How does a binder grip a patch of aromatic rings with charged and polar groups scattered among them? Rings offer broad faces to bury, but a polar group stripped of its water needs a new partner. That was the problem facing a nanobody against a metal-sulfur cluster assembly factor from Pallidibacillus. Every structure and binding effect here came from computation, and none was measured.

The target sequence: MTIEDKIYEELKFVFDPEFGVSIVDLGYIYQLHVDEQYNVKITMTCISESVQIQDWLKSGVEFAVASVDGIKSVTVELVSEPKWNPSMMKKSIKNELIGIKEK

The starting nanobody: QVQLQESGGGLVQPGGSLRLSCAASGLLFFMYDLSWYRQAPGKERELVATTNAFTRKTQYADSVKGRFTISRDNAKNTVSLQMNSLKPEDTAVYYCNLEPAKPGTGGEYWGQGTQVTVSS

Computed backbone of the complex, before any changes:
């Protein structure tokens, strides 16, 4: 497993508090870069326009990435471009959300 | 005003099961690490189980692994502890604990405690 694979495995545990779904499954992670000194830069988005939720998710990503052995630093950049849309979600999750709504 | 209400304790025979519940109000529940602690007479309070607010990962004391399961429900603002295969050594007052996952973003809170007694 690469270091990037280990980072993605940890990111699967970070959940959006409004949807209760992993941020990886929601398509929030746009870019992940690890340099030669193991400094990590993540570019991500989120659905919520709430600064409180945005700050919470940035902190959760920082926490999750920092838990991977060998990481020196973590920088998380929250971006609005490209704008998030439902097609970025894992298809099985989109179907579950529709199914939960109907029940 | 933050309030914690614990329930689910009682008397049970060895090998039995109990489910503890802690309901919280007056706070943003999803922002808290949630834990169950216990204290037996004459002993120090010890951590039983915890779940991380950021990642939902869980940790357990070695003495309860495989028998106890902590669960959080952010929609209902509750944390639960399912206790199976109970032993006399599990007899204690059980406390729920909420601690801000991000330091400096709130206060720590404790429930009043609920008695669990495992006796034949």
């Amino acid at each position: 497993m690469t270091i990037e694979d280990k980072i993605y495995e940890e990111l699967k545990f970070v959940f959006d508090p409004e949807f209760g779904v992993s941020i990886v499954d929601l398509g929030y992670i746009y870019q992940l870069h690890v340099d030669e000194q193991y400094n990590v830069k993540i570019t991500m988005t989120c659905i919520s326009e709430s600064v409180q939720i945005q700050d919470w998710l940035k902190s959760g990503v920082e926490f999750a990435v920092a838990s991977v052995d060998g990481i020196k630093s973590v920088t998380v950049e929250l971006v609005s471009e490209p704008k998030w849309n439902p097609s970025m979600m894992k298809k099985s999750i989109k179907n579950e959300l529709i199914g939960i709504k109907e029940k | 005003q933050v309030q914690l209400q614990e329930s689910g304790g009682g008397l049970v025979q060895p090998g039995g099961s109990l489910r503890l519940s802690c309901a919280a109000s007056g706070l943003l529940f999803f922002m808290y690490d949630l834990s169950w602690y216990r204290q037996a007479p004459g002993k120090e309070r010890e951590l039983v189980a915890t779940t991380n607010a950021f990642t939902r990962k869980t940790q357990y004391a070695d003495s309860v692994k495989g028998r106890f399961t902590i669960s959080r429900d952010n929609a209902k603002n509750t944390v639960s502890l399912q206790m199976n295969s109970l032993k006399p050594e599990d007899t204690a007052v059980y406390y729920c604990n909420l601690e801000p996952a991000k330091p400096g973003t709130g206060g720590e809170y404790w429930g009043q405690g609920t008695q669990v007694t495992v006796s034949s």

Numbering runs sequentially along each chain, without an antibody scheme. At the start, binder Phe30 and Met31 in CDR1, Ala53 and Phe54 in CDR2, and Ala101 in CDR3 gathered around target Trp56. CDR2 also covered target Phe13, Phe15 and Phe63, and binder Lys57 formed a salt bridge with target Glu10. Each design was made from and compared with the best one so far, the reference.

## Design 1

F30W+N52L was predicted to bind more tightly and became the reference. Binder Trp30 kept its predecessor's contacts with target Pro17 and Trp56 but lost Ile53, while Leu52 took over the contact with target Phe63. A backbone hydrogen bond also appeared between binder Arg56 and target Phe13. Extra nonpolar surface may have helped, but neither mutation can be credited alone.

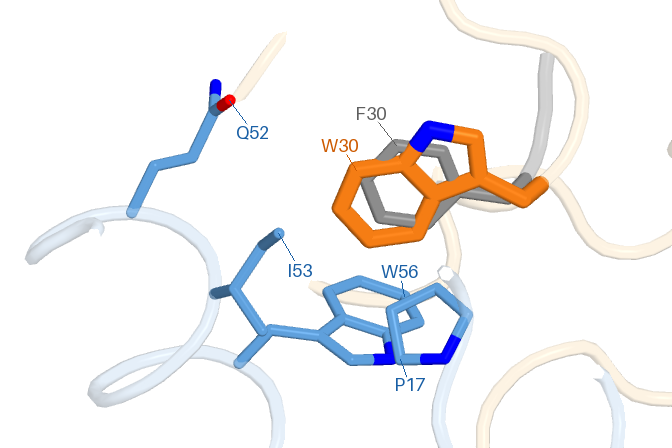
F30W beside target Pro17, Ile53 and Trp56, with the old side chain gray, the new one orange and target residues blue. The close-ups each come from a single predicted structure, whose polar contacts are dashed; some don't hold up in repeat predictions, and the text doesn't count them.

## Design 2

M31F+F54M+R56V came out far behind in the prediction. In the reference, Met31 touched target Trp56, Phe54 spanned target Trp56, Ser59, Gly60 and Phe63, and Arg56 lay against target Phe15. The variant could not be placed reliably, so losing the flat ring at 54 is only one possible cause.

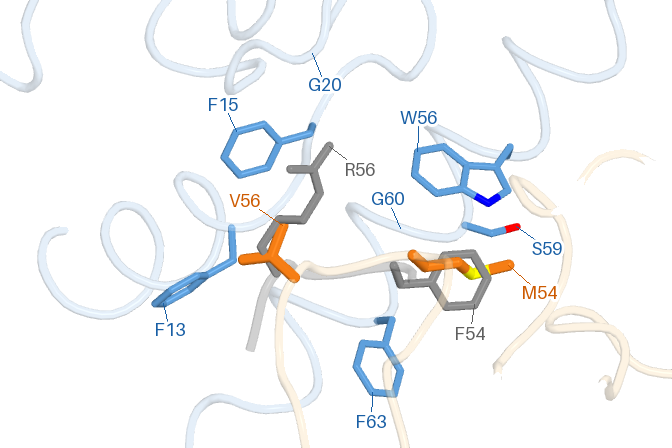
F54M+R56V with target Phe13, Phe15, Trp56 and Phe63.

## Design 3

L52P+T55S was expected to hurt badly. Binder Leu52 and Thr55 had both touched target Phe63, and Thr55 also reached target Phe13. No dependable complex emerged, but proline may have distorted CDR2, and serine lacks threonine's methyl group for packing against rings.

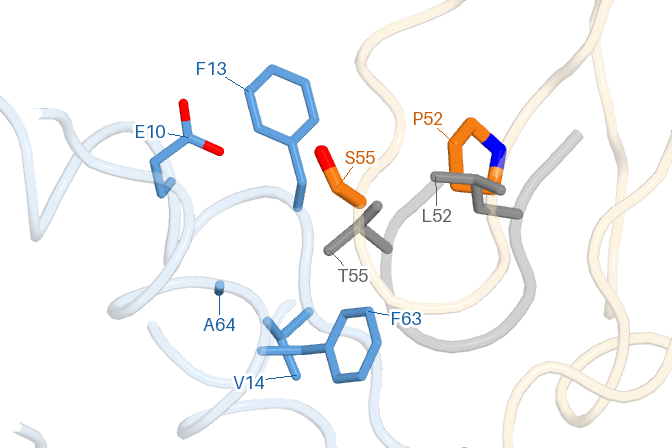
L52P+T55S near target Glu10, Phe13 and Phe63.

## Design 4

F54Y alone was predicted to weaken binding greatly. It added only a hydroxyl to the ring lying across the target helix from Trp56 to Phe63, yet the binding geometry became uncertain. Perhaps that polar group could not be accommodated in this version of the nanobody.

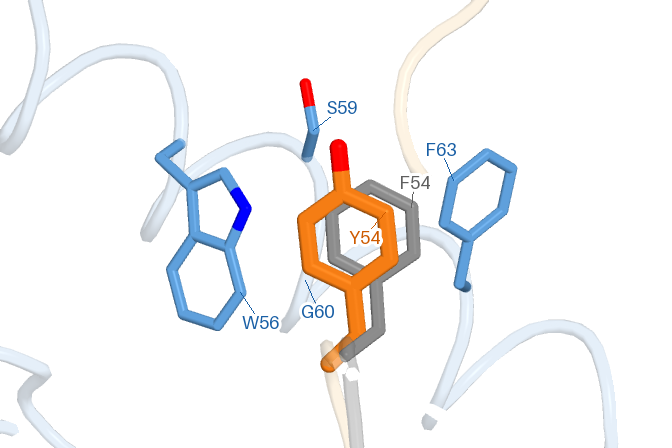
F54Y with target Trp56, Ser59, Gly60 and Phe63.

## Design 5

With L28I, the nanobody came out ahead in the prediction, giving a new reference. Both leucine and isoleucine merely grazed target Gln52, but binder Trp30 gained contact with target Ile53. Isoleucine branches closer to the backbone and may have adjusted how CDR1 sat.

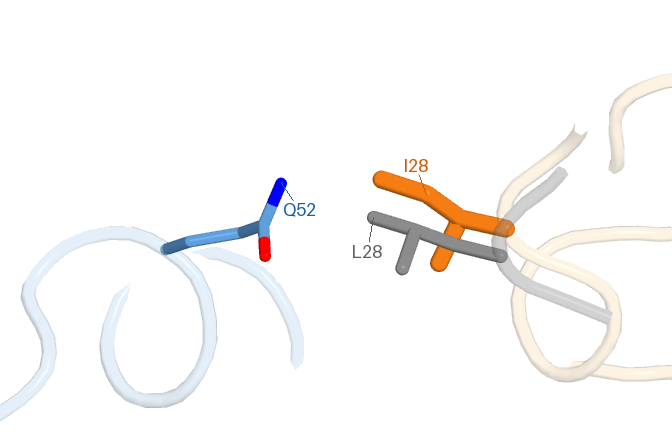
L28I beside target Gln52.

## Design 6

F54Y+R56G was predicted to bind far more weakly. It added the hydroxyl again and removed the binder side chain resting on target Phe15. With no trustworthy structure, and with F54Y already unfavorable alone, the glycine could not be singled out for blame.

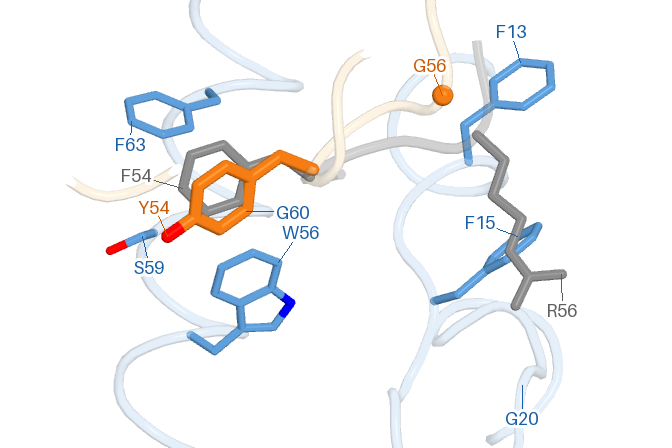
F54Y+R56G with target Phe13, Phe15, Trp56 and Phe63.

## Design 7

F54Y by itself, now on the Ile28 reference, again fell far behind in the prediction. Tyr54 touched the same stretch of target helix as phenylalanine had, while binder Lys102 lost its hydrogen bond to target Ser59. That difference hardly explains so large a drop.

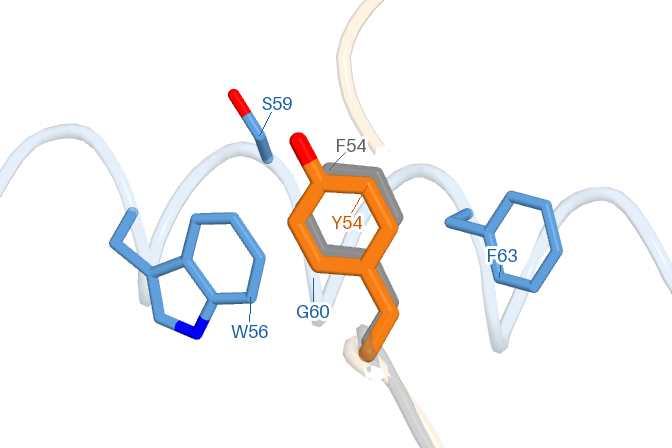
F54Y against target Trp56, Ser59, Gly60 and Phe63.

## Design 8

L52N+F54Y+P103K was predicted to strengthen binding, and all three mutations were carried forward. Binder Tyr54 kept the helix contacts and gained a backbone-to-backbone hydrogen bond with target Phe15. The restored Asn52 still touched target Phe63, and binder position 103 made no lasting contact before or after. Meanwhile, binder Trp30 left target Ile53, and binder Arg56 and Lys102 lost their hydrogen bonds to target Phe13 and Ser59.

So the fate of tyrosine depended on its company. Asn52, the removal of Pro103, or both may have let the loops settle differently around it.

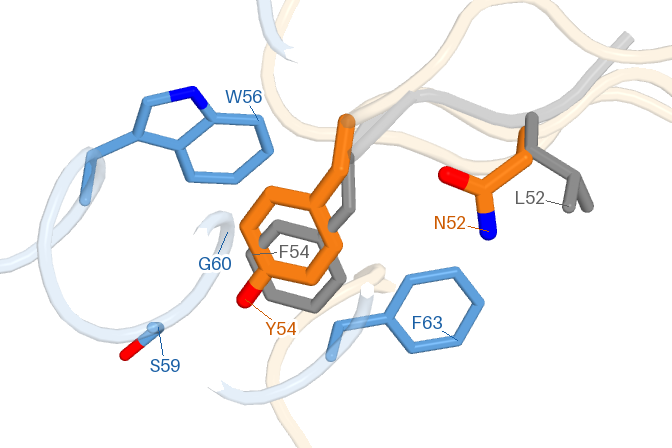
L52N+F54Y with target Trp56, Ser59, Gly60 and Phe63.

## Design 9

I28E was expected to hurt severely. The light touch on target Gln52 disappeared, as did the backbone bond between binder Tyr54 and target Phe15. Since position 28 had scarcely met the target, a hydrophobic residue there may have served mainly to support the binder's loops.

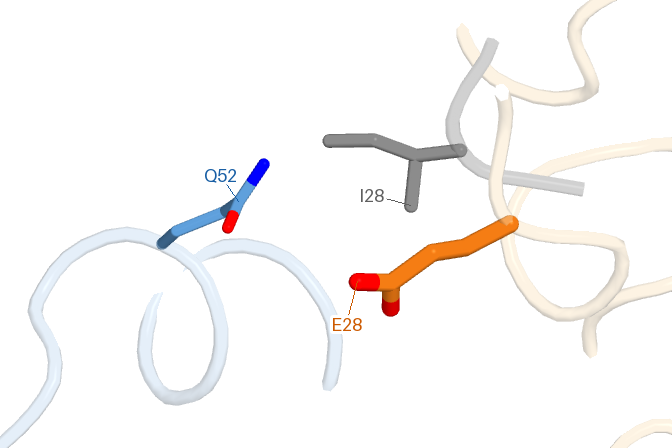
I28E near target Gln52.

## Design 10

For W30K+Y54R+K102R, much weaker binding was predicted. Binder Trp30 had covered target Pro17 and Trp56, Tyr54 had lain along the helix, and Lys102 had only brushed target Asp55 and Ser59. The new contacts were uncertain, but flexible cations were probably poor substitutes for broad rings.

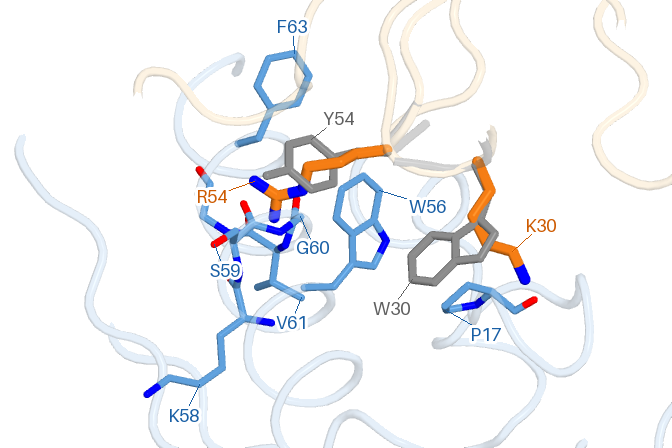
W30K+Y54R, laid onto the earlier design's pose, with target Pro17, Trp56 and Phe63.

## Design 11

D33N+L34A+R56G came out ahead in the prediction and became the reference. Binder positions 33 and 34 had no persistent target contact in either form, and Gly56 gave up arginine's contact with target Phe15. That contact was evidently dispensable here, but the contacts do not explain the gain.

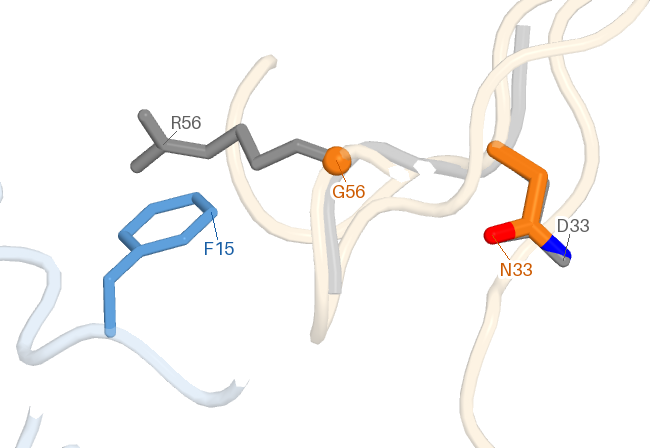
D33N+R56G with target Phe15.

## Design 12

N52Y+Y54L was predicted to weaken binding sharply. It enlarged the binder residue next to target Phe63 and removed the ring over target Gly60, leaving no reliable arrangement to inspect. Glycine leaves a shallow spot on a helix, which a flat ring may cover better than leucine.

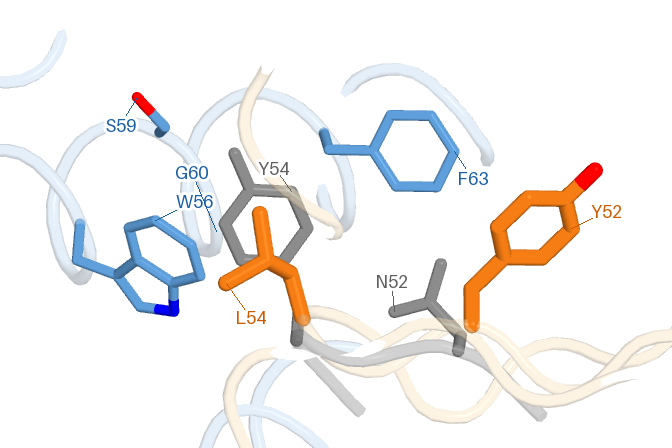
N52Y+Y54L with target Trp56, Gly60 and Phe63.

## Design 13

The single mutation A53I left the nanobody far behind in the prediction. Binder Ala53 had set its methyl group against target Trp56. Although the variant's placement was uncertain, the result suggests there was little room for more, even of a hydrophobic side chain.

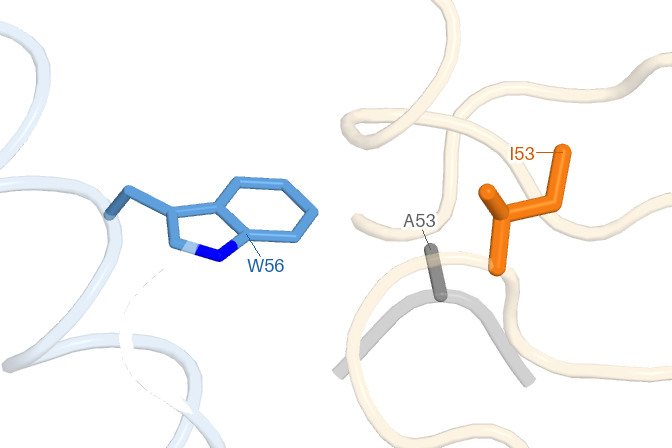
A53I, laid onto the earlier design's pose, beside target Trp56.

## Design 14

M31I+T55D+K102R was predicted to bind much more weakly. Binder Met31 had rested on target Trp56 and Thr55 on target Phe13 and Phe63, while Lys102 was peripheral. A carboxylate beside those phenyl rings is a plausible culprit, though there was no clear structure and no mutation was isolated.

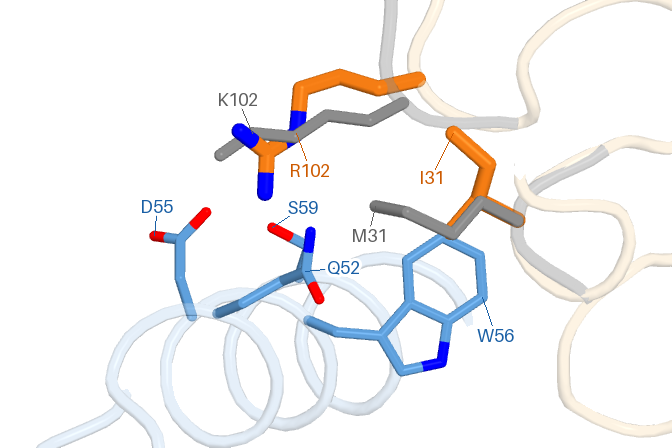
M31I+K102R, laid onto the earlier design's pose, with target Asp55, Trp56 and Ser59.

## Design 15

Y54K+A101Y was expected to hurt a great deal. Both original binder residues had touched target Trp56, and the variant found no convincing fit. Lysine may have sacrificed the ring's packing, while tyrosine may have crowded a space suited to alanine.

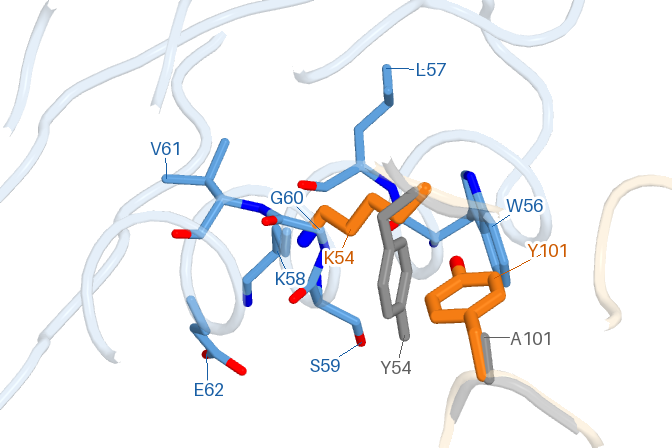
Y54K+A101Y, laid onto the earlier design's pose, with target Trp56, Ser59 and Gly60.

## Design 16

N52I+Y54F came out far behind in the prediction. Binder Asn52 and Tyr54 had shared target Phe63, and their replacements could not be positioned with confidence. Phenylalanine had served earlier, so suspicion falls on isoleucine's branching near the backbone, although the surrounding sequence had also changed.

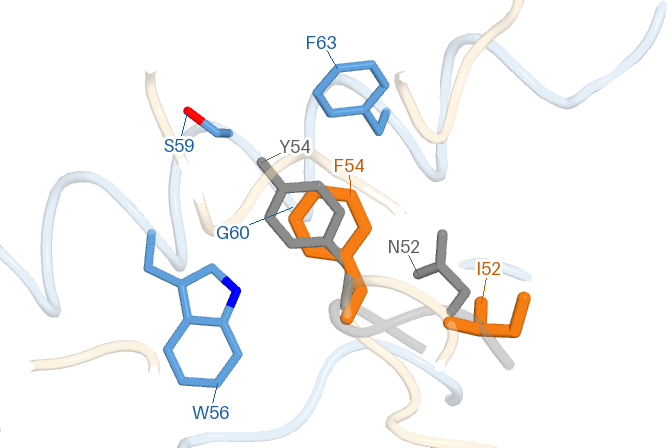
N52I+Y54F with target Trp56, Ser59, Gly60 and Phe63.

## The overall picture

The best was design 11, predicted to bind far more tightly than the starting nanobody, with a confidently modelled interface. It carried L28I+F30W+D33N+L34A+F54Y+R56G+P103K.

Its sequence: QVQLQESGGGLVQPGGSLRLSCAASGLIFWMYNASWYRQAPGKERELVATTNAYTGKTQYADSVKGRFTISRDNAKNTVSLQMNSLKPEDTAVYYCNLEPAKKGTGGEYWGQGTQVTVSS

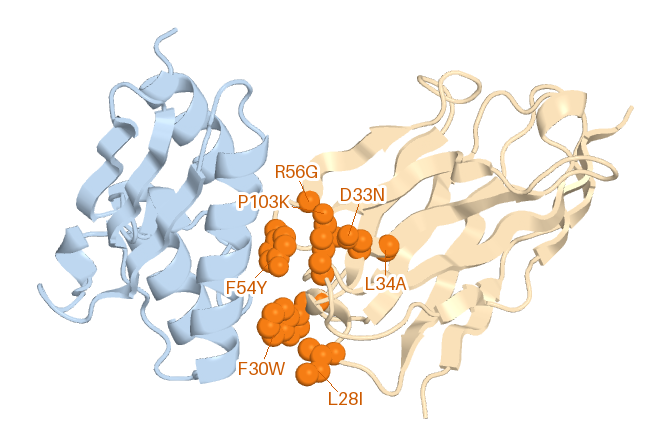
The final complex, with the target pale blue, the binder pale orange and side chains that differ from the start as orange spheres.

What, then, did this target want? The predictions favored large rings and small side chains arranged around target Trp56. Binder Trp30 covered it along with target Pro17 and Ile53, supported by binder Met31, Ala53 and Ala101. An aromatic ring at binder position 54 lay along the helix, with tyrosine favored only alongside Asn52 and Lys103. Binder Asn52 and Thr55 met target Phe63, Thr55 and Lys57 met target Phe13, and Lys57 paired with target Glu10. At the binder's edge, isoleucine was preferred at 28, and position 56 needed no side chain.

The predictions argued most directly against bulk at binder position 53 and a negative charge at 28. Less certainly, because the mutations came in groups, they disfavored losing the ring at 54, placing charge at 30 or 55, enlarging 101, and putting proline, tyrosine or isoleucine at 52.